Minibinder variants against 16S rRNA (cytosine(1402)-N(4))-methyltransferase

Target methyltransferase, possibly a single domain of the enzyme: MKSFTKEALSTLKKSGTVTPSSKYLIRKITEDLSIEKNQVIIEFGPGNGCITENILHKMHGSTRLISFELNQTFLSYCKNKFQQYPNFSIHNQSAVYFDQVLKELSVPKVDYIISSLPLSIISKTELNILFNKIPNYLKNEGAFIQYQYSLGKYNFLKKVFNSVEIGFTFRNIPPAFIYKCS

Starting minibinder, 67 residues: NSEADAMALVRLFFPLFPLLVRLVASLDDDPDDSPANVDFDFSYEVDKDPDTGEYTTIFYAKVTRKQ

A model of the two together, with the target as the first chain:
């Protein structure tokens, strides 16, 4: 029981810990996206909502943010924290089934998909299912954005997308990487 | 975290950066992603944080599949 509770607390702290360097990269992600009116943005694995909050602050009233979170603690936290945003919704479903949610919402394509999912620990089967879908749901000018603390799955993403751009800085401890795929 | 410090980092690391990226790419088990099948584009940005006034160097590596 100790390790289960400790793991849950560690996950919450990790997702909720914001350093000046982390704040810089989060702001840089959203500045580089060119968030505009009438766009649809998907978020995978918002955690404690650090990136989510930054997106919502930059969105227009006609921009939509649709998030996917399996962790009940994070789900409840984000629902309460962002309840004032009518153009935000968070769904207790695996990212693997994001296309089913889009169909229910009559959203055929999206402008951005932003992911904080730990790609290195997701099963190969689920990873392949998810990434076989993602390129089909991005608009031509759209992008898939991955924020993570490792270079894991760089080679996998190169196989899925025509172009992969990695950005990083030495300011982060641990280092954070931003993948922009299109 | 001065502009001079940020530019010193560029001068030190940027010449090595393409070699490191190509090394990581060469460890790929998929031959279709070899250097002959992809284009690399390397760049950097020195950016001033408007909130803290600190300068940050960001390194970029872009890999695009050849037609």
């Amino acid at each position: 029981m100790k390790s289960f509770t400790k793991e849950a607390l560690s996950t919450l702290k990790k997702s909720g810990t914001v350093t000046p360097s982390s704040k810089y990269l989060i702001r840089k992600i959203t500045e580089d996206l060119s968030i505009e009116k009438n766009q649809v943005i998907i978020e995978f694995g918002p955690g404690n909502g650090c990136i989510t909050e930054n997106i919502l602050h930059k969105m227009h009233g006609s921009t939509r943010l649709i998030s996917f979170e399996l962790n009940q603690t994070f789900l409840s936290y984000c629902k309460n924290k962002f309840q004032q945003y009518p153009n935000f919704s968070i769904h207790n479903q695996s990212a693997v089934y994001f296309d089913q949610v889009l169909k229910e919402l009559s959203v055929p394509k999206v402008d951005y998909i932003i992911s904080s999912l730990p790609l290195s620990i997701i099963s190969k089967t689920e990873l392949n299912i998810l990434f076989n879908k993602i390129p089909n749901y991005l608009k031509n000018e759209g992008a898939f954005i991955q924020y993570q603390y490792s270079l894991g799955k760089y080679n996998f993403l190169k196989k899925v997308f025509n172009s992969v751009e990695i950005g990083f800085t030495f300011r982060n401890i641990p280092p954070a990487f931003i993948y922009k795929c299109s | 975290n001065s502009e001079a410090d940020a530019m010193a980092l560029v001068r030190l690391f940027f010449p090595l950066f393409p070699l490191l990226v190509r090394l990581v790419a060469s460890l790929d088990d998929d031959p279709d992603d070899s250097p002959a099948n992809v284009d690399f584009d390397f760049s950097y940005e020195v950016d001033k944080d408007p909130d803290t006034g600190e300068y940050t160097t960001i390194f970029y590596a872009k890999v695009t599949r050849k037609q």

The site centred on target strand N162 to T169, which paired with the binder's second strand. Target F168 and F170 offered a hydrophobic surface to the binder's helix. Basic patches lay on either side, one around target K158 and K159, the other formed by target R27, K28 and R171 around Y24. All structures and binding effects here were predicted, and none was measured experimentally.

Each mutant was made from and compared with the reference, the best design up to that point. Target residues are labelled as such, and all others belong to the binder.

The S2D and E54T mutant was predicted to bind about as tightly as the starting design. Loop position 2 had no stable contact in either form. On the second strand, position 54 exchanged a salt bridge with target R171 for a hydrogen bond, suggesting that a neutral polar partner could serve. Neither substitution was kept.

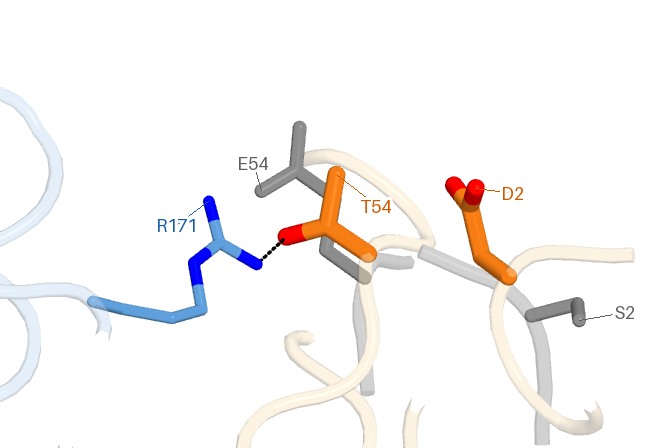
E54T and S2D with target R171, showing old side chains in gray, new ones in orange and target residues in blue. Only one of the repeated predictions is pictured each time, with dashes for its possible hydrogen bonds; the text goes by what most predictions agree on, which may be fewer bonds.

With D28N and T64I, predicted binding was far weaker, and the pair was dropped. Loop residue D28 had rested against target N155 and formed salt bridges with target K158 and K159, while T64 only grazed the target strand. Losing the charge is a plausible cause, but the mutant could not be placed reliably on the target, and neither substitution was tested alone.

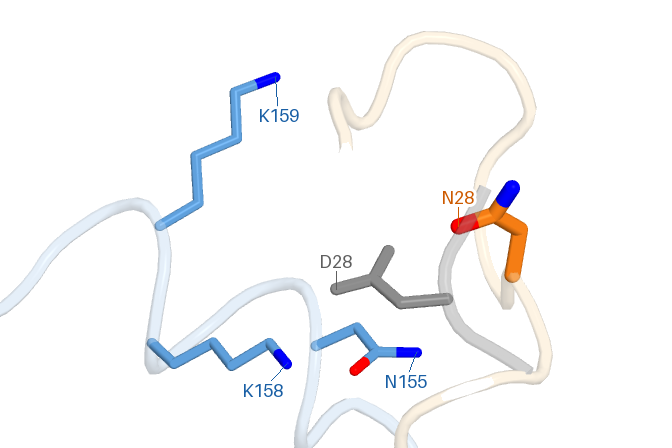
D28N with target N155, K158 and K159.

P50Y with V63T was predicted to bind more tightly and became the reference. Loop position 50 made no lasting contact before or after. On the second strand, T63 retained valine's packing against target K158 and backbone pairing with target V164, and added a hydrogen bond to that same backbone. Threonine offers a hydroxyl in a valine-like shape, which may suit this spot. The helix also gained contacts with target L151, Y154 and N155 as a few others lapsed, so the source of the gain remained uncertain.

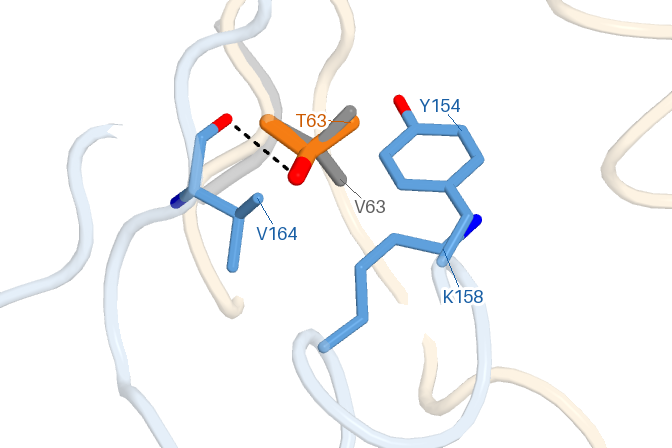
V63T with target Y154, K158 and V164.

A25L and T56I left predicted binding about the same and were not retained. The longer leucine reached from the helix to target I166 while staying against target Y154. I56 lay against target Y24 and R171, as threonine had. The extra hydrophobic surface brought no evident benefit.

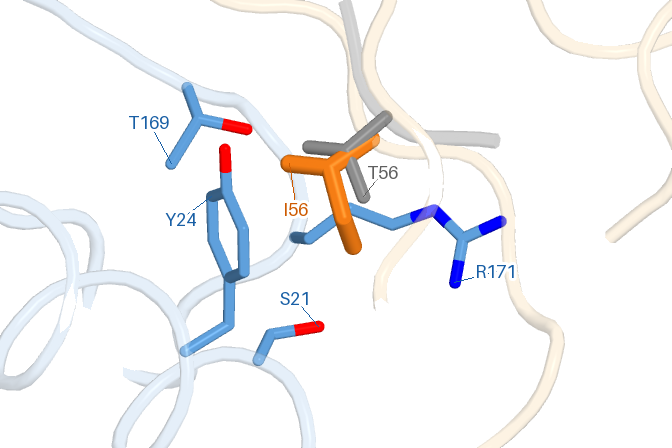
T56I with target S21, Y24, T169 and R171.

The mutant carrying N1E and F59I was predicted to bind more weakly and was discarded. The terminal residue lost only a marginal contact with target R171. On the second strand, I59 preserved backbone pairing with target F168 but lost the ring's packing against target F170, and L9 lost its contact there too. Isoleucine probably filled this hydrophobic cluster less well, though a contribution from N1E could not be excluded.

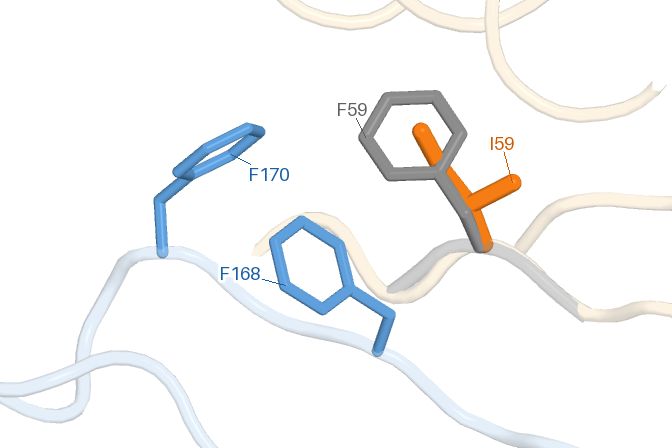
F59I with target F168 and F170.

V38Y alone was predicted to bind far more tightly and was carried forward. Valine at this first-strand position had made no stable contact, whereas tyrosine packed against target K158. An aromatic ring can lie along the hydrocarbon part of a lysine, and its greater reach probably mattered. Elsewhere, D28 gained a salt bridge with target K159, and F17 regained contact with target F168.

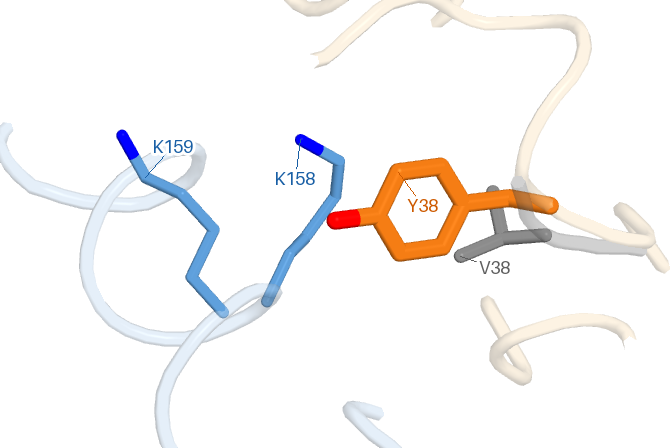
V38Y with target K158 and K159.

Y55L made no appreciable difference to predicted binding, so the reference stood. Y55, on the second strand, had formed a backbone hydrogen bond with target R171, while leucine had no persistent contact. That bond apparently contributed little.

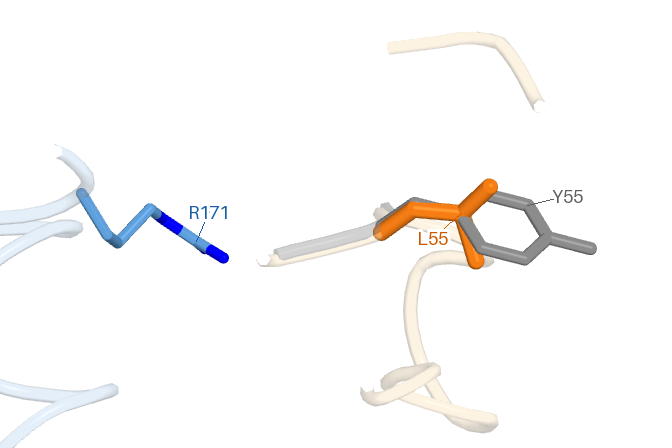
Y55L with target R171.

Combining T56M and T63E gave a mutant predicted to bind more weakly, and it was set aside. M56 still touched target Y24 and R171 but lacked threonine's hydrogen bond to the arginine. E63 kept the hydrogen bond that T63 by then made to target Y154 and added a salt bridge with target K158. However, D28 and D30 both lost their bridges to target K159. The longer glutamate may have disturbed the acidic loop, although the two substitutions were not separated.

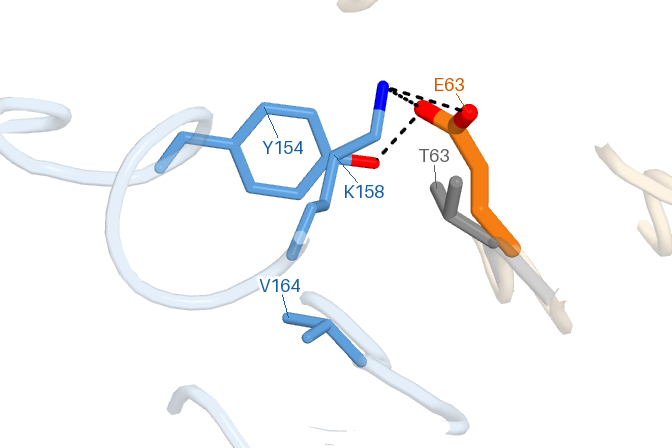
T63E with target Y154, K158 and V164.

For L27N with D49W, predicted binding was essentially unchanged, and neither was kept. Helix position 27 only brushed target N155 in both forms. On the first strand, tryptophan replaced a salt bridge to target R27 with packing across target K23, Y24 and R27, perhaps an even trade.

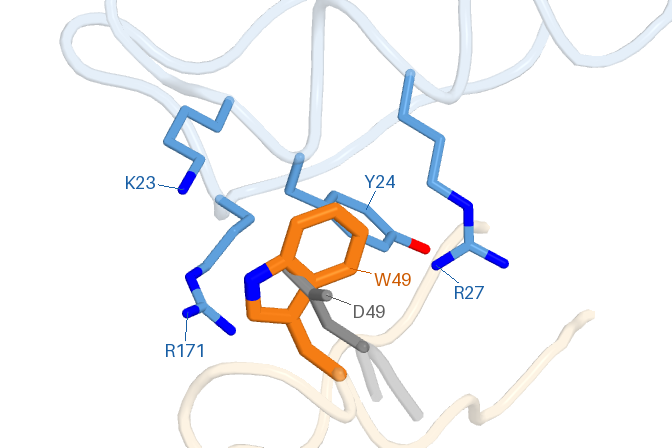
D49W with target K23, Y24, R27 and R171.

Y38Q was predicted to bind far more weakly, so tyrosine stayed. Glutamine scarcely touched target K158, and the salt bridges from D28 and D30 to target K159 disappeared. Together with the earlier valine, this suggested that neither a small hydrophobic side chain nor a flexible polar one could replace the ring, which may also have steadied the nearby loop.

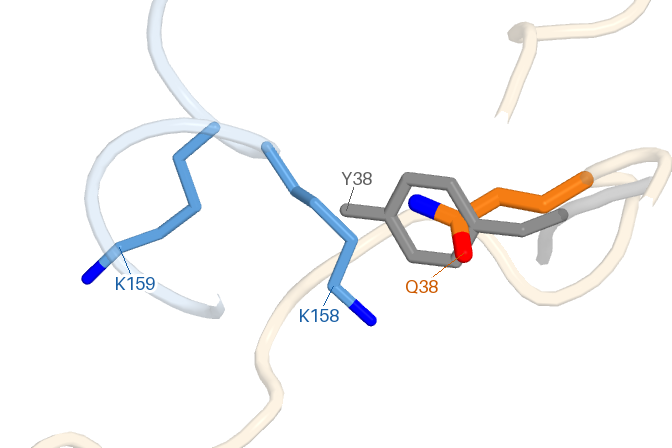
Y38Q with target K158 and K159.

The D47E mutant roughly matched the reference in predicted binding and was not adopted. Glutamate on the first strand kept the hydrogen bond to target Y24 and formed a salt bridge with target K28. It also approached the like-charged target E31, and E45 lost its own bridge to target K28, so the effects may have cancelled.

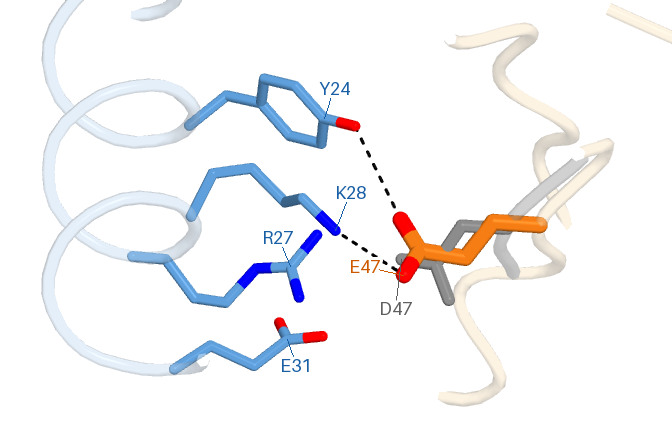
D47E with target Y24, R27, K28 and E31.

F17L with E54D was expected to bind about as tightly as the reference, which was retained. Leucine still reached target F168 from the helix, suggesting that position 17 did not need a ring. The shorter D54 lost the salt bridge with target R171, again hinting that this bridge was dispensable.

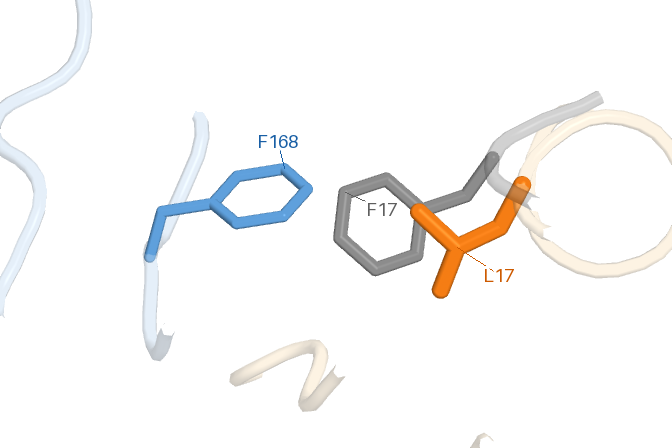
F17L with target F168.

After Y55N, predicted binding stayed level and the reference was unchanged. Asparagine preserved the backbone hydrogen bond with target R171. Since tyrosine, leucine and asparagine fared alike, the side chain here seemed to matter little.

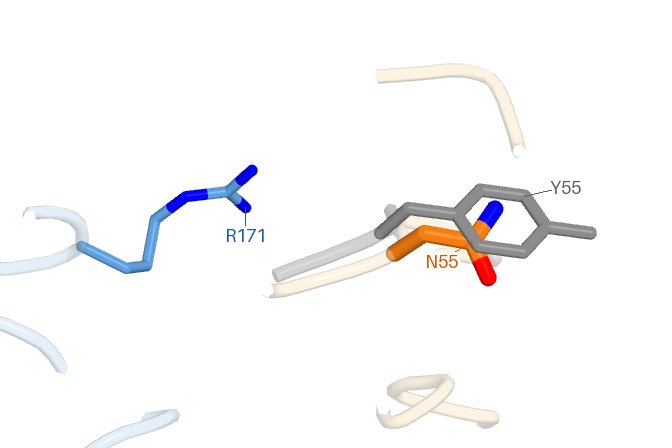
Y55N with target R171.

F40V had little effect on modelled binding and was not carried forward. On the first strand, F40 had only skimmed target Y154, and valine made no regular contact. D33 lost a salt bridge with target K158 at no apparent cost.

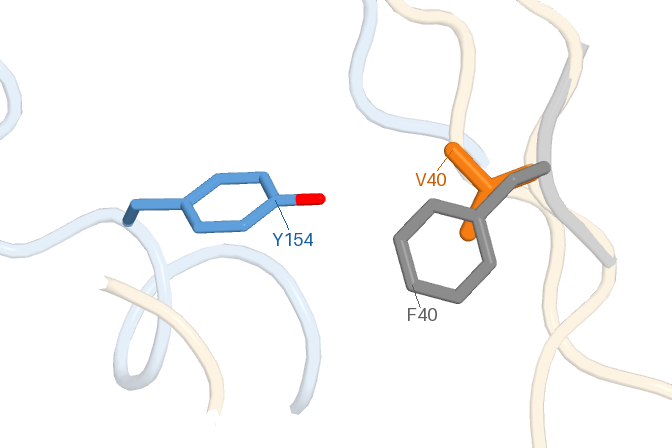
F40V with target Y154.

The D33N and T57P mutant was predicted to bind more tightly and became the reference. In the loop, N33 gave up the salt bridge with target K158, hydrogen-bonded to the backbone of target N155 and lay against target K158 and K159. Y38 gained a hydrogen bond to the backbone of target K158. On the second strand, proline lost the backbone hydrogen bond with target T169 and made only slight contact. Asparagine's side chain can donate a hydrogen bond where aspartate's cannot, which might explain the gain, but neither substitution was isolated.

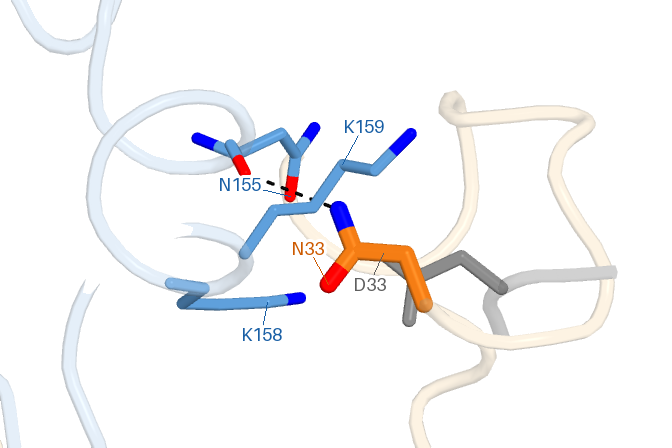
D33N with target N155, K158 and K159.

The best design overall carried D33N, V38Y, P50Y, T57P and V63T, and was predicted to bind far more tightly than the start, with a confidently modelled interface.

Final sequence: NSEADAMALVRLFFPLFPLLVRLVASLDDDPDNSPANYDFDFSYEVDKDYDTGEYTPIFYAKTTRKQ

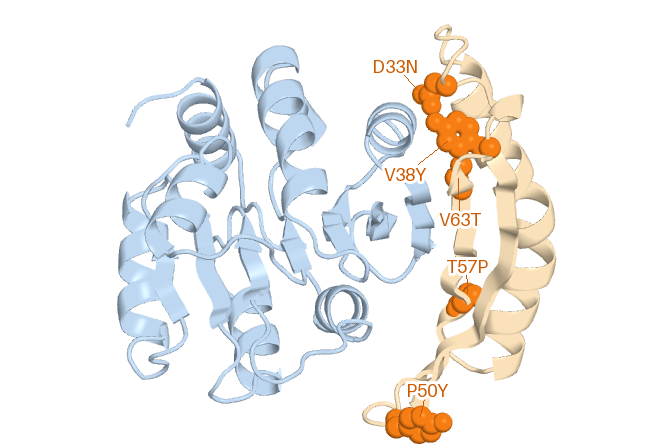
The final complex, with the target in pale blue, the binder in pale orange and side chains that differ from the start as orange spheres.

The predictions favored a binder that paired with the target strand through the backbones of positions 59, 61, 63 and 65, and covered target F168 and F170 with hydrophobic residues at 9, 13, 17 and 59. The clearest preference was for tyrosine at 38, against target K158. Paired substitutions pointed less firmly to an aromatic ring at 59, an acid at 28, a neutral amide at 33 and a small hydroxyl-bearing residue at 63. Positions 47, 49, 54 and 55, near the patch around target Y24, tolerated the substitutions tried.

The predictions argued against valine or glutamine at 38 and, more tentatively, against neutralizing D28, removing the ring at 59 or placing a long acid at 63. An added salt bridge or a larger hydrophobic group did not reliably tighten predicted binding, particularly when existing contacts were lost along the way.